The target is CheW from a member of the Spirochaetota, an adaptor protein that helps link chemoreceptors to the kinase CheA in bacterial chemotaxis. The chain may be one domain of the full protein.

Target sequence: MDLNKVIKNAKTSEIQDIGASEQSAENVEIQLVSFMLDDVEYGVDILQVHEILRYPEITRLPNTPKFIKGVINLRGNVIPVVDVRIRFGFPKGKITDLTRIIVVETSGKQVGLLVDNVYQVVRIPLANVDPPSELITGVSEDFITGIGRFQDRLIVILNMSLSILLEDSEVAKTIN

The site centers on the target's first helix, from L3 to G19, which offers greasy residues (V6, I7, I15, I18) among charged ones (K11, E14, D17). Beside it lie a short helical stretch with I46 and L47, strand residues such as V33, H50, E51 and I52, and the loop and strand around V118 to V121. The binder is a 70-residue bundle of three helices. Helix 1 runs through the middle of the site, while helices 2 and 3 add contacts at the sides.

Starting binder: SEHDVLIFIQILLKHLTHRVNNGASLDEIRAFLDEQYEMFREQFDATEEQLGQFRDLLQELFDMVKRLRQ

Co-folded model of the target and the binder:
């Protein structure tokens, strides 16, 4: 792995924003960390993403909803892991070497999102973000904050609120 | 993989930008970058050469923030 080449690629889009006015960059676009679920691209606001993990050993919790895969220990913090496929009502996926956990931080708490992969980071002008639509996406509008248009693709922007992720389960009250 | 590292650095850069543009102190920026180093070391099976290259990036970023604050 040529880390200097990877660093150069990552810097191409971000270094110019450091020190810029908050209104010049953040009011014009959003950035998403995306993943694919079957043939549909979903995105999470990059500012809510704490880190991305390879699939670890997950400790099952008794008497939790099926979409709660279990918990992991991240540097002393116990974090619930949500199986995104099951949370959306899709068939269970397979664990592969592409499987990742996206650790998001919302309302001061961390939640892991079990996803089939992590695809890319994209920038979408706010003018290209449409209101949520279950008809277009096949996913409940409760789970969606918007639909981003990027090049010739649509990206379903996910709602990262605790109540949506954990459905107000007792897991939310006892973890973090 | 190179893909995972690219995304890691993109997340790091965006979070750094956000902290700087919202007035984080140099001490807070240093702490953030130190945390990023430890996270990188834990997540990736990086060689000592690669760890040195990543440390050089973090120092470059810190020096850039220092210059912006002068």
């Amino acid at each position: 792995m040529d880390l200097n080449k990877v660093i150069k690629n990552a810097k191409t889009s971000e270094i110019q924003d450091i020190g810029a006015s908050e209104q010049s960059a953040e009011n014009v676009e959003i950035q998403l960390v995306s993943f694919m679920l079957d043939d549909v691209e979903y995105g999470v606001d990059i500012l809510q993403v704490h880190e991305i993990l390879r699939y670890p050993e997950i400790t099952r919790l008794p008497n939790t909803p099926k979409f709660i895969k279990g918990v992991i220990n991240l540097r002393g913090n116990v974090i619930p892991v949500v199986d995104v496929r099951i949370r959306f009502g899709f068939p269970k996926g397979k664990i592969t070497d592409l499987t990742r956990i996206i650790v998001v931080e919302t309302s001061g708490k961390q939640v892991g999102l079990l996803v089939d992969n992590v695809y890319q980071v994209v920038r979408i002008p706010l003018a290209n973000v449409d209101p949520p639509s279950e008809l277009i996406t096949g996913v409940s509008e409760d789970f969606i904050t918007g639909i981003g248009r990027f090049q010739d693709r649509l990206i379903v922007i996910l709602n990262m609120s605790l109540s949506i992720l954990l459905e107000d389960s007792e897991v939310a009250k006892t973890i973090n | 993989s190179e893909h995972d590292v690219l995304i890691f650095i993109q997340i790091l850069l965006k979070h750094l930008t956000h902290r700087v543009n919202n007035g984080a102190s140099l001490d807070e920026i240093r702490a953030f970058l130190d945390e990023q180093y430890e996270m990188f070391r834990e997540q990736f099976d990086a060689t000592e050469e690669q760890l040195g290259q990543f440390r050089d990036l973090l120092q470059e970023l810190f020096d850039m923030v220092k210059r912006l604050r002068q």

Structures and shifts in binding alike are computed here; nothing has been measured. Each step tries a substitution on the current lead, the best design so far. Some residue numbers occur in both chains, so the text says which protein is meant.

Begin with T17 in the binder's helix 1, which rests against the target's D17 and I18. What happens with T17I, which trades a small polar side chain for a larger, purely greasy one?

Prediction: affinity decreases sharply, and the starting design remains the current lead. The model finds no reliable placement for I17, so there are no new contacts to interpret. One possible reason is that isoleucine brings only greasy surface to a spot beside the charged D17.

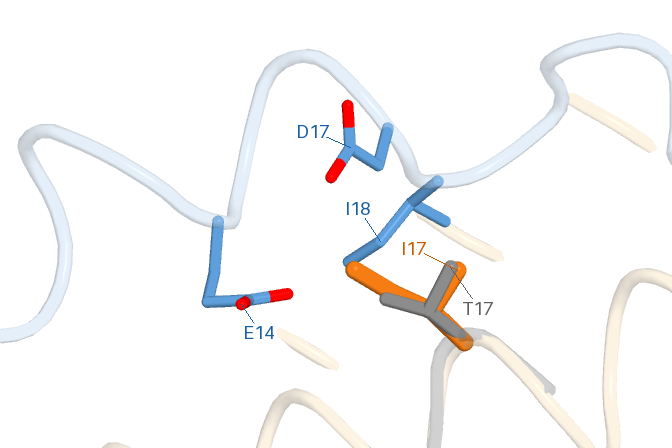
T17I laid onto the earlier design's pose, with the old side chain gray, the new one orange, and the target's E14, D17 and I18 blue. Here and below, any dashes link polar atoms that lie close in one sampled model; the description keeps to bonds found in a majority of the models.

Two turns back toward the start of the same helix, the binder's H15 hydrogen-bonds to the backbone of the target's I46 and V49 and touches L47. Can a flexible, greasy side chain do the same job in H15M?

Prediction: affinity decreases, so H15 stays. M15 still touches L47, but both hydrogen bonds are gone, and methionine's side chain is poorly suited to replacing them. The binder's I7 gains contacts with the target's Q120 and V121, which evidently does not make up the difference.

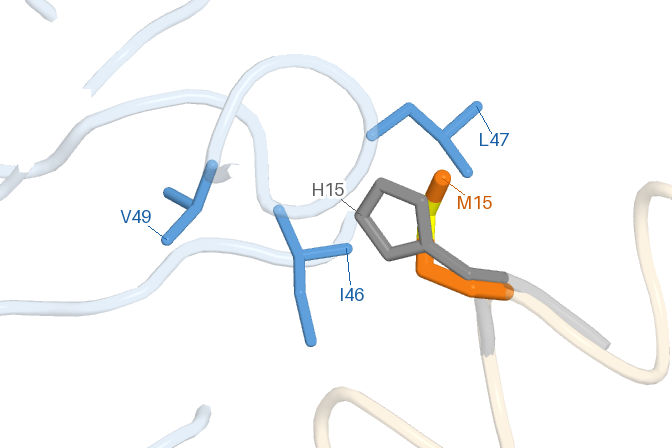
H15M beside the target's I46, L47 and V49.

Next door, the binder's K14 lies along the target's E14, Q31, I46 and L47. K14A cuts that long, charged side chain down to a single methyl group. Is the loss of reach costly?

Prediction: affinity increases, and K14A becomes part of the current lead. A14 keeps only I46 of the four neighbors. Elsewhere, the binder's I7 reaches Q120 and V121, and M39 reaches H50. The gains at I7 also appear with H15M, which fares worse, so they are a weak explanation. A small, nonpolar side chain may simply suit the space beside I46 better than lysine does.

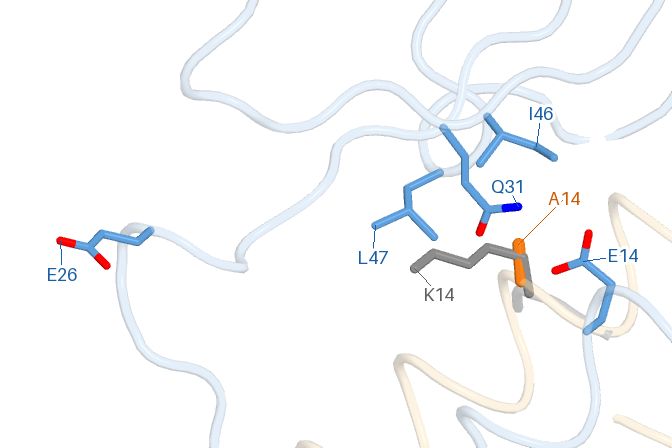
K14A with the target's E14, E26, Q31, I46 and L47.

Farther along helix 1, the binder's N21 hydrogen-bonds to the backbone of the target's G19. N21R puts a longer, positively charged side chain there. Does it help or get in the way?

Prediction: the computed affinity increases again, and R21 joins A14 in the current lead. R21 now hydrogen-bonds to the backbone of D17 instead of G19. Around it, the binder's L16 meets I18, L68 meets G19, and Q43 hydrogen-bonds to the backbone of I52. Arginine's positive charge may be welcome near the acidic D17, though no salt bridge is seen between them.

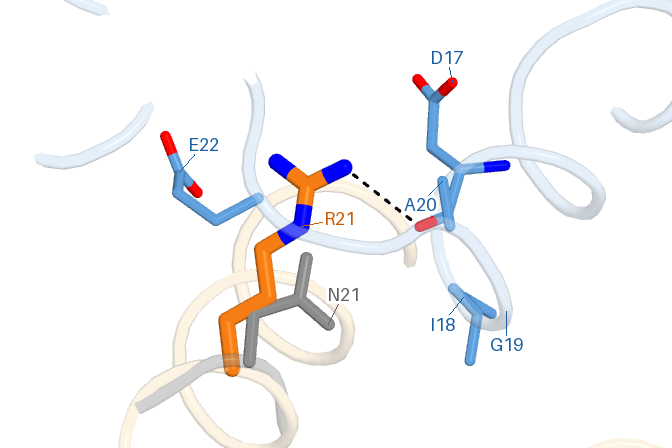
N21R near the target's D17, I18, G19, A20 and E22.

At the other end of helix 1, the binder's L6 sits against the target's N9 and A10. L6I keeps the size and greasiness but changes the shape. Does shape matter here?

Prediction: affinity hardly moves, and the current lead is kept. I6 touches V6 instead of N9 and A10. The binder's L57 gains K11, while L13 and L61 let go of I15. The two side chains are so alike in size and polarity that a small effect is unsurprising.

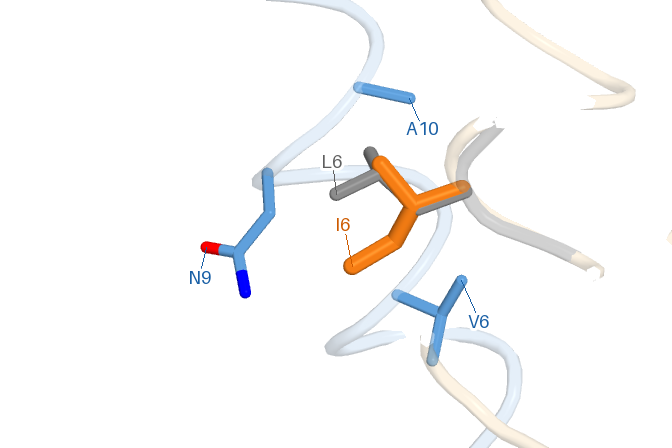
L6I beside the target's V6, N9 and A10.

The same exchange can be asked of the binder's L13, which touches the target's A10, E14 and I15. What does L13I do?

Prediction: there is no clear change in affinity, and L13 stays. I13 keeps E14, loses A10 and I15, and picks up I18. One greasy contact seems to stand in for another.

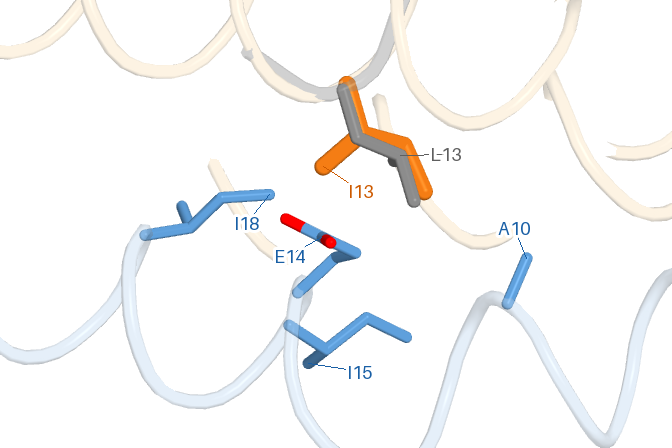
L13I among the target's A10, E14, I15 and I18.

Now a charge. In helix 3, the binder's E60 forms a salt bridge with the target's K11, and E60A removes it. How much is that pair worth?

Prediction: affinity stays about level, and the current lead still carries E60. A60 has no lasting contact with the target. The salt bridge may contribute little on balance, as can happen when water competes for both charges.

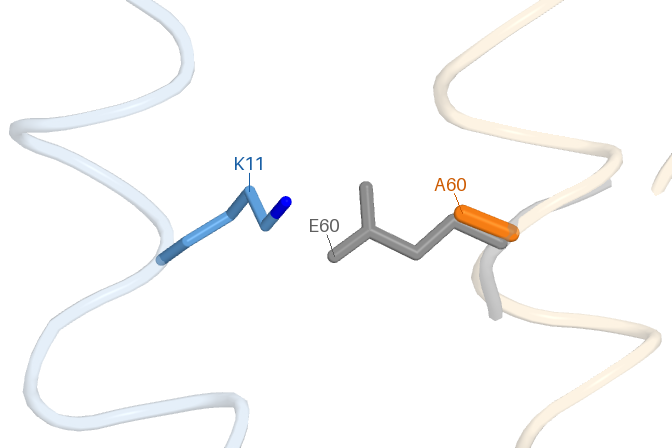
E60A and the target's K11.

One turn earlier in helix 3, the binder's L57 touches the target's I7. Would the larger, aromatic side chain of L57F gain from covering more surface?

Prediction: affinity is essentially unchanged, so L57 remains. F57 holds I7 and adds K11, but the binder's L13 loses I15 and Q53 loses L3. The extra bulk may gain locally about what is lost nearby.

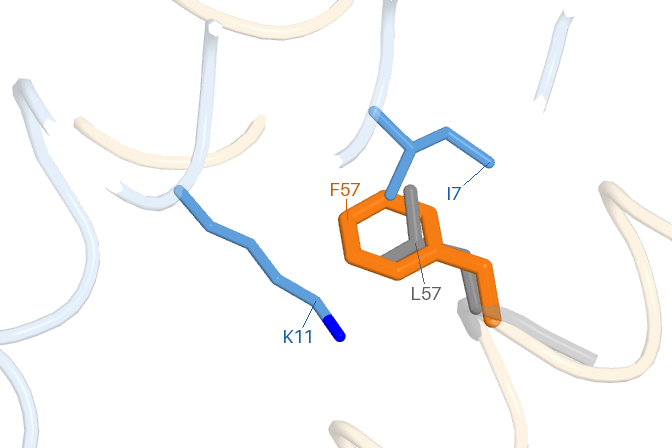
L57F facing the target's I7 and K11.

Return to the binder's T17, still touching the target's D17 and I18. T17K is also a larger side chain, but this one ends in a positive charge. Does it fare like isoleucine?

Prediction: it does not; affinity stays roughly where it was, and the current lead keeps T17. K17 retains both contacts and adds a salt bridge with D17, but it also sits close to the target's R123, another positive charge. Attraction and repulsion may largely cancel. Since lysine is tolerated, size alone cannot explain the trouble with isoleucine.

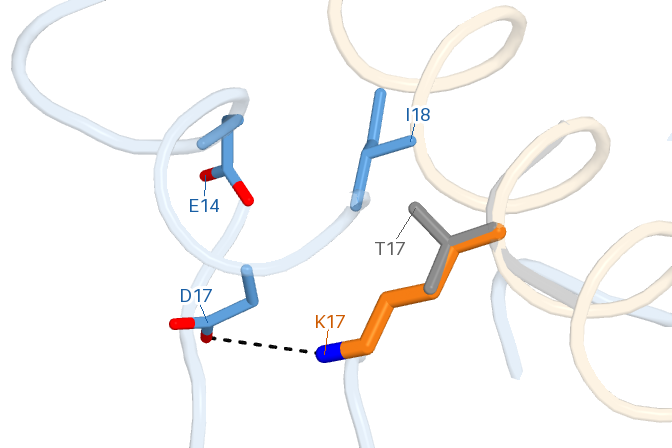
T17K near the target's E14, D17 and I18.

In helix 2, the binder's F40 rests on the target's L3. F40L swaps the aromatic ring for a smaller greasy side chain. Is the ring needed?

Prediction: affinity shows no real shift, and F40 stays. L40 has no lasting contact with the target. R21 trades its hydrogen bond to the backbone of D17 for contact with S21, T17 loses D17, Q43 loses its hydrogen bond to I52, and L57 gains K11. The contact with L3 may be too peripheral to count for much.

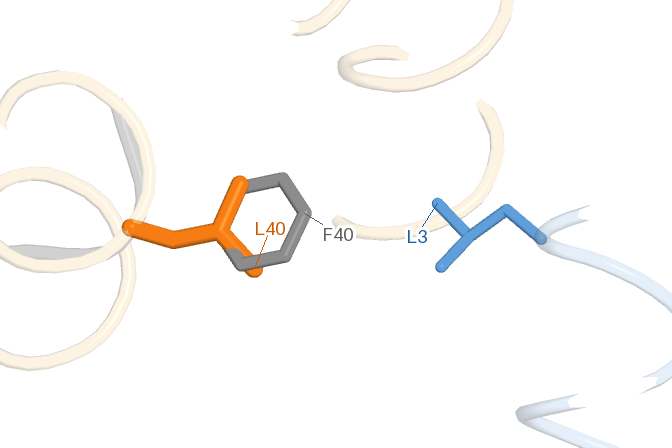
F40L beside the target's L3.

Near the end of helix 3, the binder's L68 covers the target's I18 and G19. What if it becomes smaller and more polar, as in L68T?

Prediction: the change in affinity is negligible, and the current lead stands. T68 keeps G19 but loses I18. R21 loses its hydrogen bond to the backbone of D17, and L13 and L61 both lose I15. These losses would suggest a penalty, so the contacts do not explain the result.

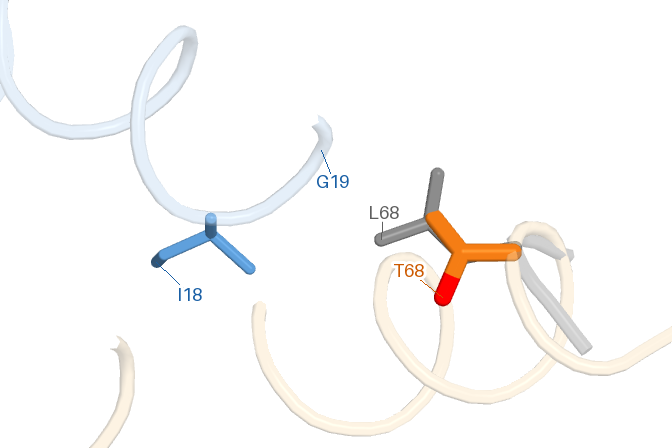
L68T with the target's I18 and G19.

The binder's Q43 hydrogen-bonds to the backbone of the target's I52. Q43N keeps the same chemical group on a shorter side chain. Can it still find a partner?

Prediction: yes, and affinity remains much the same, so Q43 is kept. N43 hydrogen-bonds to E51 instead. One polar contact probably substitutes for another.

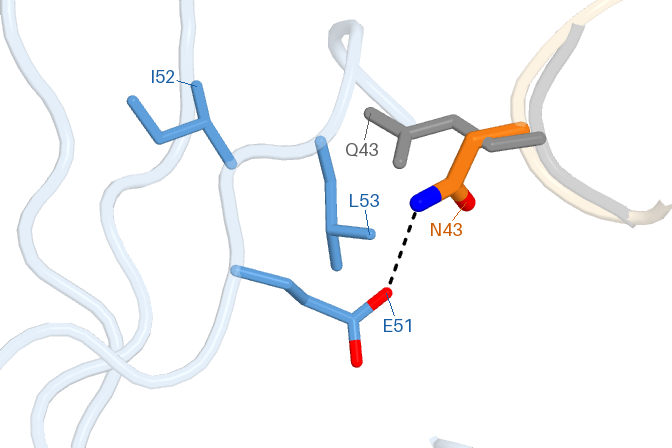
Q43N near the target's E51, I52 and L53.

On helix 1, the binder's I9 touches the target's I7 and A10. I9A strips away most of that greasy surface. Does the interface notice?

Prediction: barely, if at all; affinity holds steady, and I9 stays in the current lead. A9 keeps only a faint contact with A10. The binder's L57 gains K11, while L13 loses I15, Q43 loses its hydrogen bond to I52, and Q53 loses L3. The contacts offer no good account of why so much can go at so little cost.

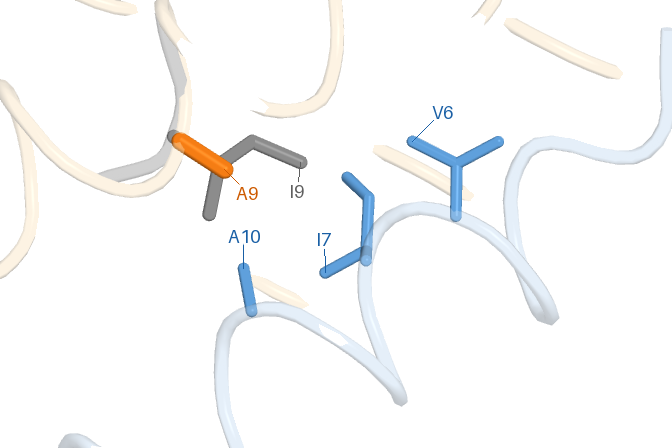
I9A with the target's V6, I7 and A10.

Consider the binder's H15 once more, with its hydrogen bonds to the backbone of I46 and V49 and its contact with L47. Unlike methionine, the tryptophan in H15W is aromatic and can form a hydrogen bond. Is that enough?

Prediction: affinity decreases, and the histidine is retained. W15 keeps L47 and the hydrogen bond to V49, but the one to I46 is missing. That loss is shared with H15M, so it may be part of the reason; tryptophan's greater bulk may add to it.

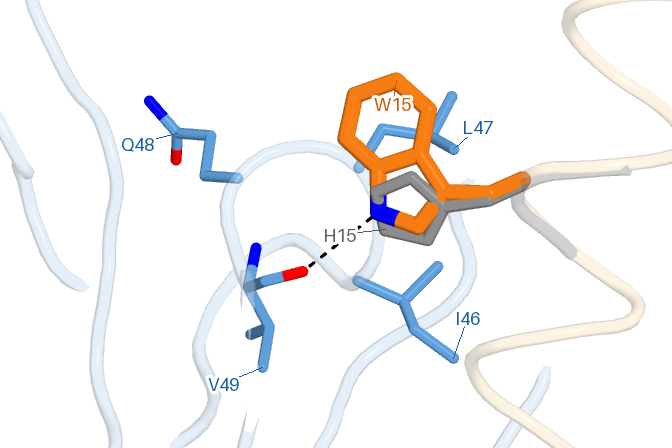
H15W beside the target's I46, L47, Q48 and V49.

The binder's Q10 touches the target's V121. Q10R offers a positive charge to a site with acidic residues nearby. Does a new charge pair pay off?

Prediction: not noticeably; affinity is about the same, and Q10 stays. R10 keeps V121 and forms a salt bridge with E14. As with E60A, a salt bridge here seems to carry little net weight.

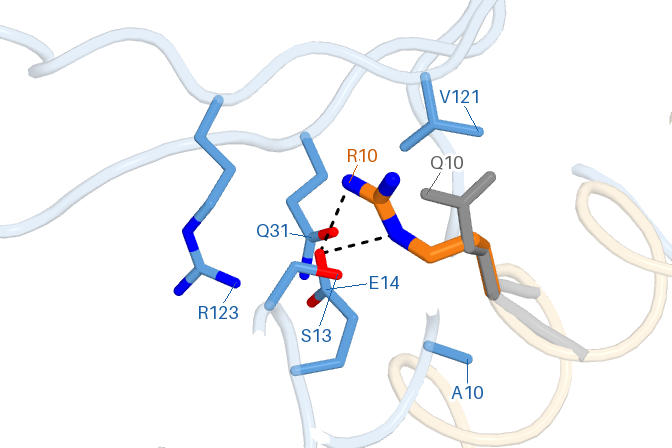
Q10R among the target's A10, S13, E14, Q31, V121 and R123.

Finally, look again at the binder's L6, against the target's N9 and A10. L6E is a much harsher test than isoleucine, replacing grease with negative charge. Does the position object?

Prediction: affinity stays close to unchanged, and L6 remains. E6 still touches A10 but not N9; the binder's Q10 gains A10, and L13 loses I15. A position that accepts both isoleucine and glutamate may be partly open to water.

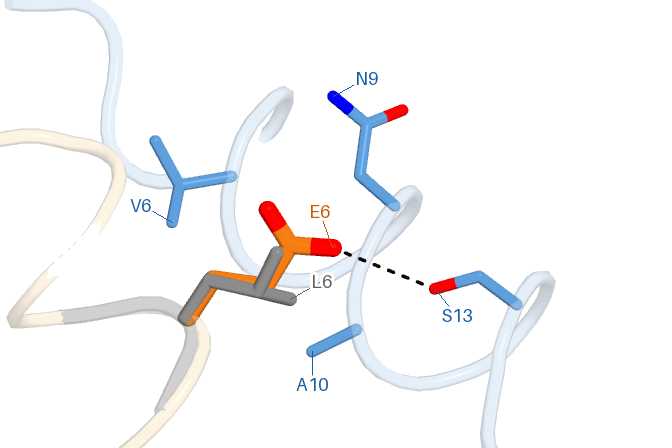
L6E near the target's V6, N9, A10 and S13.

The best design is therefore the start plus K14A and N21R, and its predicted affinity is far higher than that of the starting design.

Final binder: SEHDVLIFIQILLAHLTHRVRNGASLDEIRAFLDEQYEMFREQFDATEEQLGQFRDLLQELFDMVKRLRQ

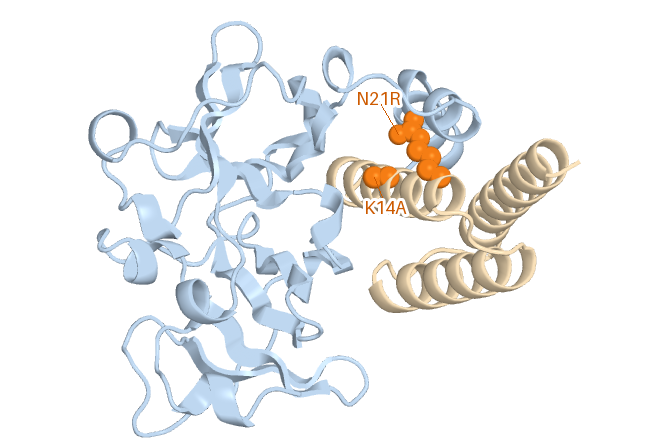
The whole final complex, with the target pale blue, the binder pale orange, and the side chains that differ from the start shown as orange spheres.

What does this target want from a binder? The predictions favor a helix laid along the target's first helix, with four of its positions mattering most. At 15, keep histidine: it bonds to the backbone of I46 and V49, and both methionine and tryptophan fare worse. At 14, choose a small side chain such as alanine over lysine. At 21, arginine is preferred to asparagine, though its hydrogen bond to D17 may not be the cause, since F40L and L68T lose that bond without a clear penalty. At 17, beside D17, threonine and lysine are both accepted, while isoleucine should be avoided.

Other positions look forgiving. Single substitutions at 6, 9, 10, 13, 40, 43, 57, 60 and 68 change little, which does not show that several could be made together. A new contact or salt bridge is not a gain by itself, as Q10R and L57F show. Some contacts were never tested, including the binder's D4 with R54 and R100, E42 with R75, and I11 with V33, I46 and I52. Keeping them is the cautious choice, but their worth remains open.